Minibinder variants against a lipocalin-like domain-containing protein from Vibrionaceae

Target, the lipocalin-like domain-containing protein: MKTINTCVVLFFSSLVLSSKAASELPINKSNVTGQWICSFTMQGDKVYKEKWALKDNKEFVLNGRVEYFLGEESARFSYNATGEWELINDTIKLAYNPFEFQSNDSFSQAYLSEIETVYITPAWNGTRRFQYDVEALSKSRMQIGDDYDSWQCKRNKRVG

Starting binder: SQKAFRLVLLLHLLLDRIIRDEGLRYRSNTIYKDGRVSVTLSSKSGDTVKAEKSVDDIEELALEVFRAIEISEESLREVSSIIRMYAKQ

All structures here are computer models, and all binding effects are predicted from them rather than measured.

In the starting binder, which is the initial reference, Asp16 forms a salt bridge with target Lys46 and Arg20 rests against target Phe130. How is D16G/R20K predicted to alter the interaction?

Result: The predicted interaction is diminished, and the reference stays. The mutant has no reliable modelled placement. Losing the salt bridge or putting flexible glycine in a helix could be responsible, but neither substitution is tested alone.

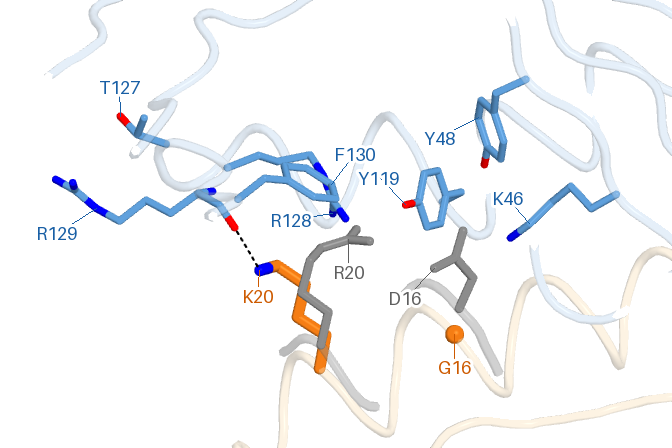
D16G/R20K near target Lys46 and Phe130, with old side chains gray, new ones orange and target residues blue. These views use one predicted model apiece and draw its polar contacts as dashes; only those that persist from model to model count as bonds in the text.

Binder Gln2 grazes target Phe107 and Tyr111, while binder Tyr86 lies against target Glu114 and Thr117, hydrogen-bonding to the latter. True or false: Q2E/Y86F is predicted to bind less tightly than the reference.

Result: True, it is expected to bind less tightly, and its position on the target is uncertain. Phenylalanine lacks tyrosine's hydrogen-bonding hydroxyl, although the new charge at position 2 may also matter.

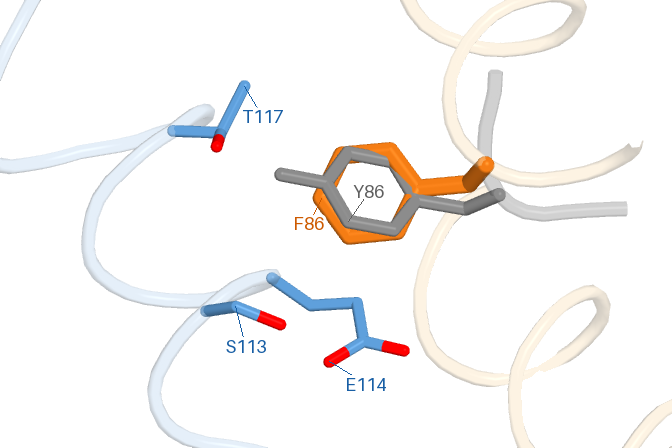
Y86F beside target Glu114 and Thr117.

Q2M/D16Q replaces the binder's lightly touching Gln2 and its Asp16, the partner of target Lys46. What is the predicted effect on affinity?

Result: Predicted affinity decreases, and no dependable complex emerges. Glutamine can hydrogen-bond but has no charge to complement lysine, a plausible cost that cannot be separated from that of Q2M.

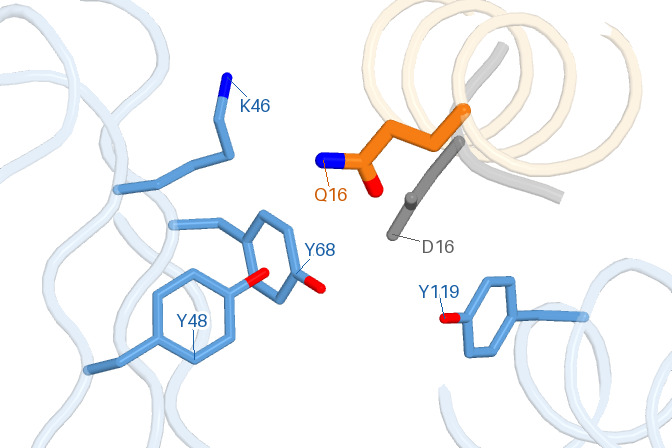
D16Q near target Lys46, Tyr48 and Tyr68.

Leu24, in a binder loop, makes no consistent contact with the target. How is L24K expected to change the interaction?

Result: The modelled interaction is enhanced, and this mutant becomes the reference. Lys24 makes a backbone hydrogen bond to target Tyr148, and binder Lys44 gains a salt bridge with target Glu135, though binder His12 loses its packing against target Lys46. Since the bond at position 24 uses the backbone, lysine may help indirectly, by changing how the loop sits.

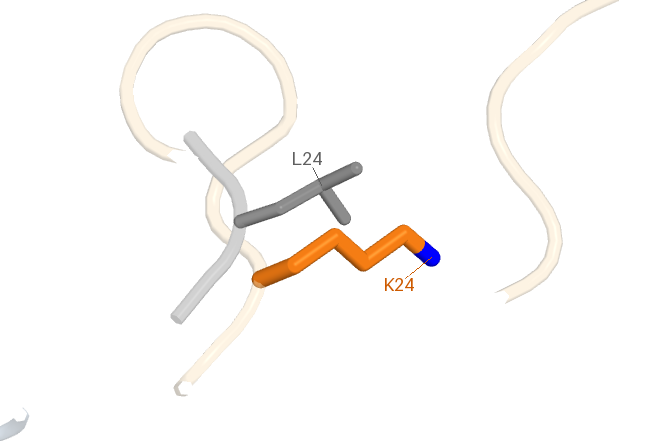
L24K, with no target residue near enough to be shown.

In the new reference, binder Gln2 makes a backbone hydrogen bond to target Tyr111, and binder Asp16 still pairs with target Lys46. True or false: Q2W/D16I weakens predicted binding.

Result: True, predicted binding is far weaker, and the mutant cannot be placed with confidence. Isoleucine cannot form the salt bridge and tryptophan adds considerable bulk, so either could contribute.

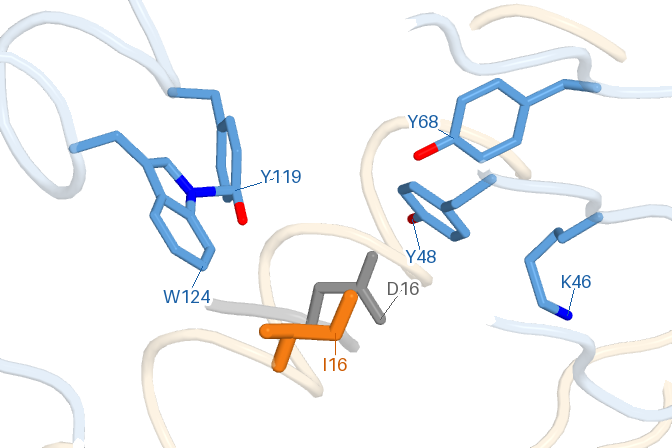
D16I near target Lys46, Tyr48 and Tyr119.

Arg17, in the binder's first helix, hydrogen-bonds to the backbone of target Val118 and leans on target Tyr119 and Pro122. What does Q2I/R17I, which also replaces the glutamine beside target Tyr111, do to computed affinity?

Result: Computed affinity decreases sharply, with no trustworthy binding geometry. Isoleucine has neither arginine's reach nor its side-chain hydrogen-bond donors, which may explain the loss, though position 2 could share the blame.

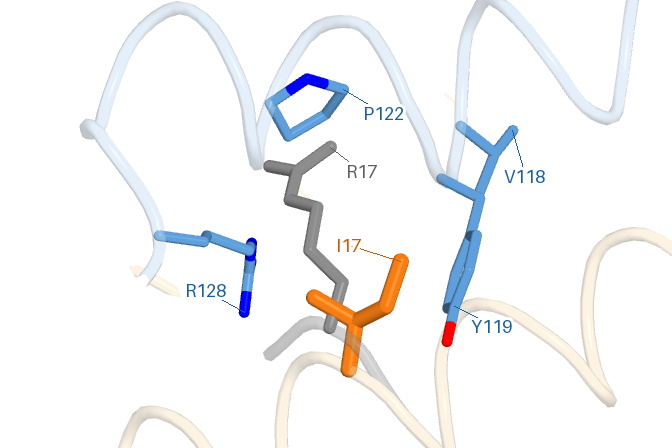
R17I beside target Val118, Tyr119 and Pro122.

Binder loop residue Tyr26 only brushes target Tyr148. How does Y26I alter the modelled interaction?

Result: The modelled interaction is diminished. Ile26 touches target Tyr148 just as lightly, so its own contacts do not explain the result. The effect may be indirect: binder Arg27 shifts its packing from target Asp149 to Tyr148, and binder Leu13 from target Val118 to Tyr68.

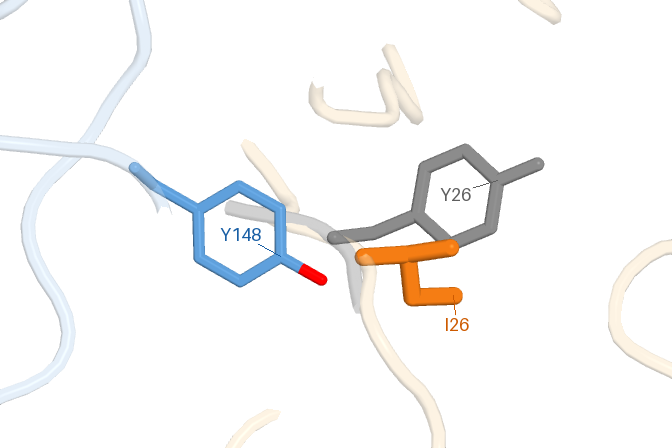
Y26I next to target Tyr148.

Leu14, in the binder's first helix, sits against target Val118. True or false: L14E is expected to bind less tightly than the reference.

Result: True, it is predicted to bind far less tightly, and no reliable arrangement is found. A carboxylate is costly to strip of water, so it probably suits this nonpolar contact much less than leucine does.

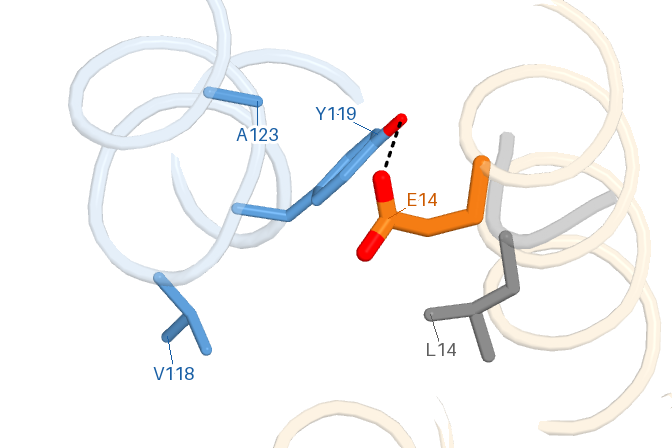
L14E near target Val118, Tyr119 and Ala123.

Phe5, in the binder's first helix, nestles among target Leu70, Ser74, Ala75, Phe107 and Tyr111, while binder loop residue Arg25 forms a salt bridge with target Asp147. How does F5R/R25A affect predicted affinity?

Result: Predicted affinity increases greatly, and both substitutions join L24K in the reference. Arg5 lies against target Leu70, Glu73 and Phe107, and Ala25 still touches target Asp147 without the salt bridge. Binder Leu9 and Leu13 gain packing against target Leu70 and Tyr68, respectively, and binder His12 bonds to the backbone of target Phe69, while some contacts with target Gln43 and Asp45 disappear. Arginine may suit a nonpolar patch with an acidic edge and let the helix seat better, but neither substitution can be credited alone.

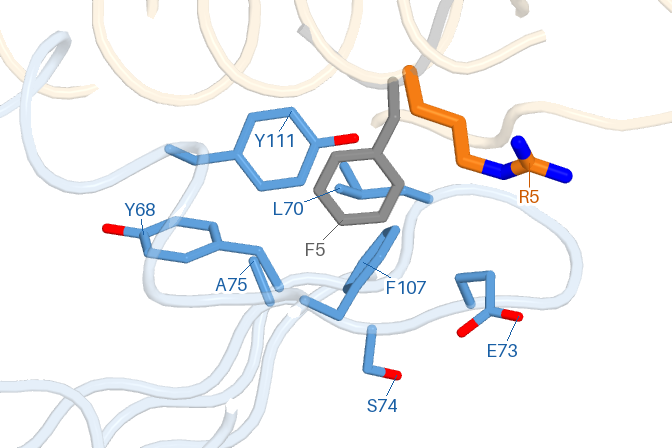
F5R among target Leu70, Glu73, Phe107 and Tyr111.

Binder Arg5 now adjoins target Glu73, and binder Arg6 contacts target Tyr111 and forms a salt bridge with target Glu114. How is R5D/R6E predicted to alter the interaction?

Result: The predicted interaction is diminished. Asp5 keeps only target Phe107, and Glu6 stays against target Tyr111 but brings a negative charge close to target Glu114. Repulsion from this acidic region and reduced packing are likely causes.

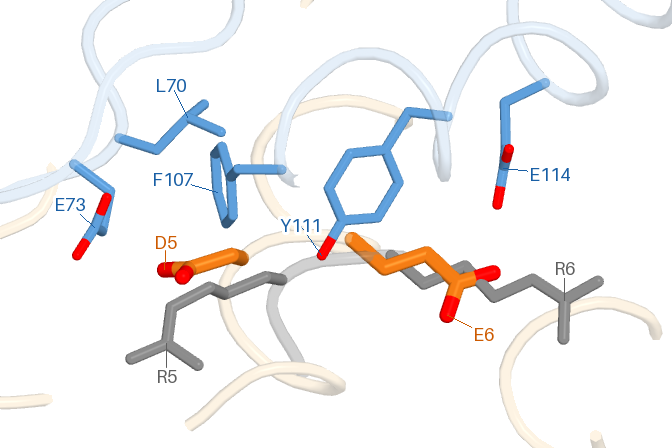
R5D/R6E near target Glu73, Phe107, Tyr111 and Glu114.

The binder's helical Val8 and strand residue Tyr32 both touch target Leu70, and Tyr32 also meets target Gly71. True or false: V8F/Y32L loosens predicted binding.

Result: True, predicted binding is much looser. Phe8 still touches target Leu70, but Leu32 reaches only target Gly71. Binder His12 loses its bond to target Phe69, and binder Arg20 parts from target Asp146 and Tyr148. Despite some new packing elsewhere, redistributing bulk may unsettle the helix.

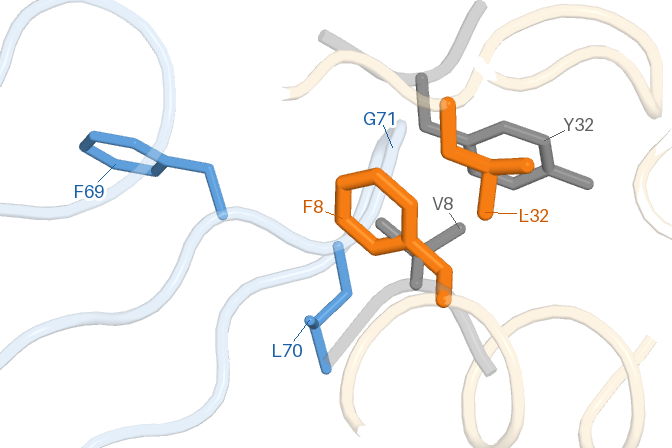
V8F/Y32L around target Phe69, Leu70 and Gly71.

In this reference, binder Lys24 only skims target Tyr148, and Glu78, in the binder's third helix, has no lasting target contact. What effect is K24E/E78Q expected to have on affinity?

Result: Expected affinity decreases steeply, and the mutant's placement is unresolved. The old contacts do not explain this. Glu24 might be repelled by the target's Asp146, Asp147 and Asp149, but E78Q cannot be ruled out.

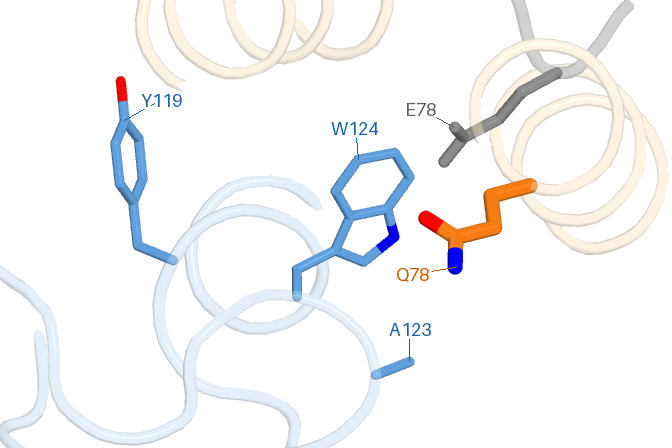
E78Q with target Tyr119, Ala123 and Trp124.

Binder Arg5 contacts target Leu70, Glu73 and Phe107. How does R5H change the computed interaction?

Result: It leaves the computed interaction essentially unaltered, and the reference keeps arginine. His5 retains those neighbours and hydrogen-bonds to target Glu72 and the backbone of target Leu70. This suggests that a full positive charge is not essential here.

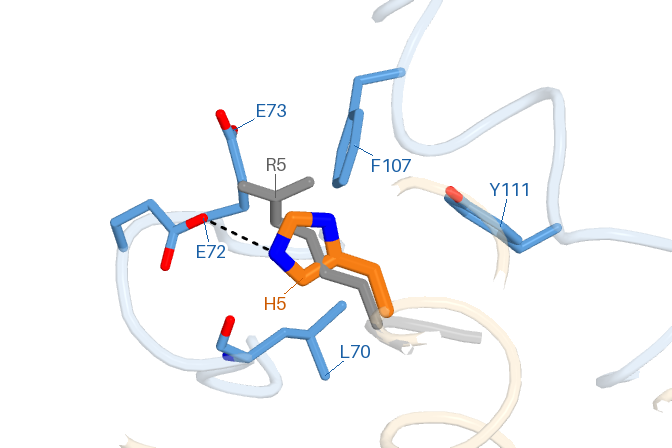
R5H beside target Leu70, Glu72, Glu73 and Phe107.

Binder Gln2 makes glancing contact with target Ala110 and Tyr111, as binder Asp21 does with target Arg128. True or false: Q2H/D21Y is predicted to bind less tightly than the reference.

Result: False; predicted binding is roughly equal, and neither substitution is kept. His2 packs against and hydrogen-bonds to target Tyr111, while Tyr21 finds no consistent partner. Both positions may be tolerant, or their effects may cancel.

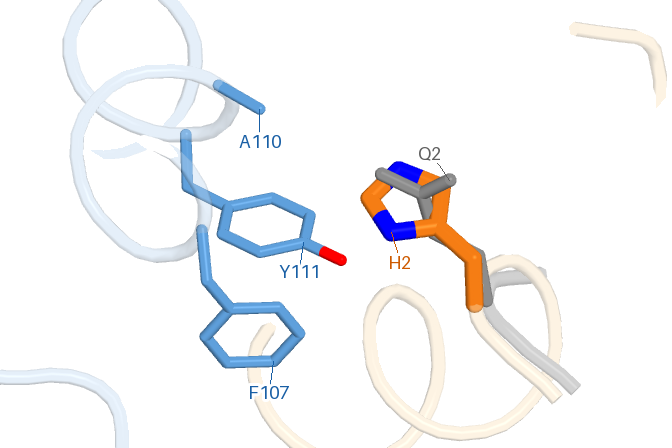
Q2H near target Phe107, Ala110 and Tyr111.

Binder Asp16 retains its salt bridge with target Lys46. What is the effect of D16K on modelled affinity?

Result: Modelled affinity decreases greatly. The binder shifts, Lys16 pairs with target Asp149, and binder Arg5 and Val8 lose packing around target Leu70, Glu73 and Phe107. Together with the other mutants at position 16, this suggests that a negative charge facing target Lys46 helps hold the helix in place.

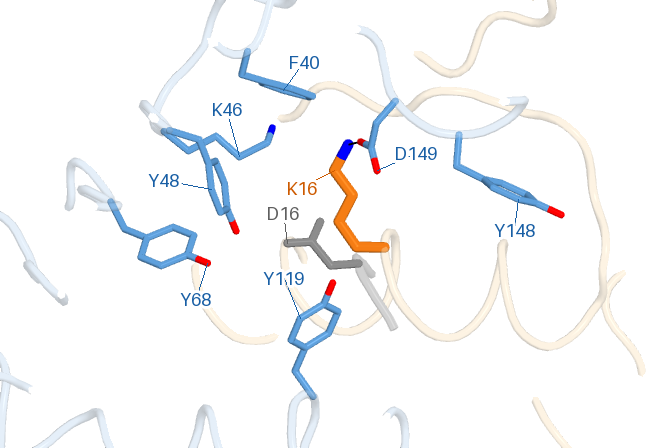
D16K with target Lys46, Tyr148 and Asp149.

The best design overall is F5R/L24K/R25A, predicted to bind far better than the start: SQKARRLVLLLHLLLDRIIRDEGKAYRSNTIYKDGRVSVTLSSKSGDTVKAEKSVDDIEELALEVFRAIEISEESLREVSSIIRMYAKQ

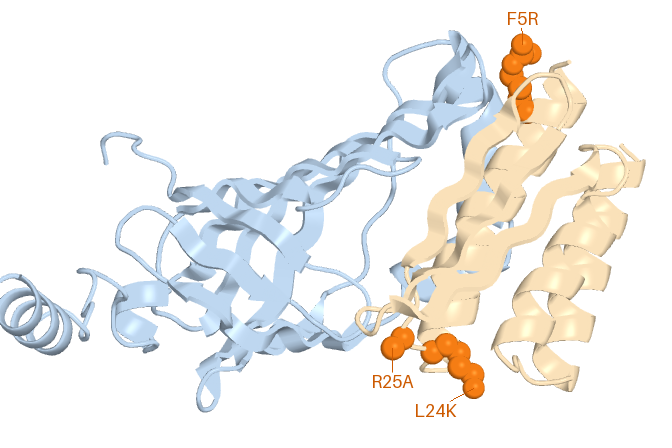
The final complex, with the target pale blue, the binder pale orange and side chains that differ from the start as orange spheres.

The predictions favor an interface carried mainly by the binder's first helix. Nonpolar Val8, Leu9, Leu10 and Leu13 cover target Tyr68, Leu70, Tyr111, Ile115 and Val118. Around them, binder Asp16 pairs with target Lys46, binder Arg6 with target Glu114, and binder Arg20, Arg27 and Lys44 with target Asp146, Asp149 and Glu135, respectively. On the binder, lysine is favored at position 24, and arginine or histidine at position 5 alongside Ala25.

The clearest things to avoid in the binder are a positive charge at position 16, an acid at 14 and isoleucine at 26. Less certainly, because the evidence comes from paired substitutions, the predictions favor keeping Val8, Arg17, Tyr32 and Tyr86 and avoiding acidic side chains at positions 5, 6 and 24.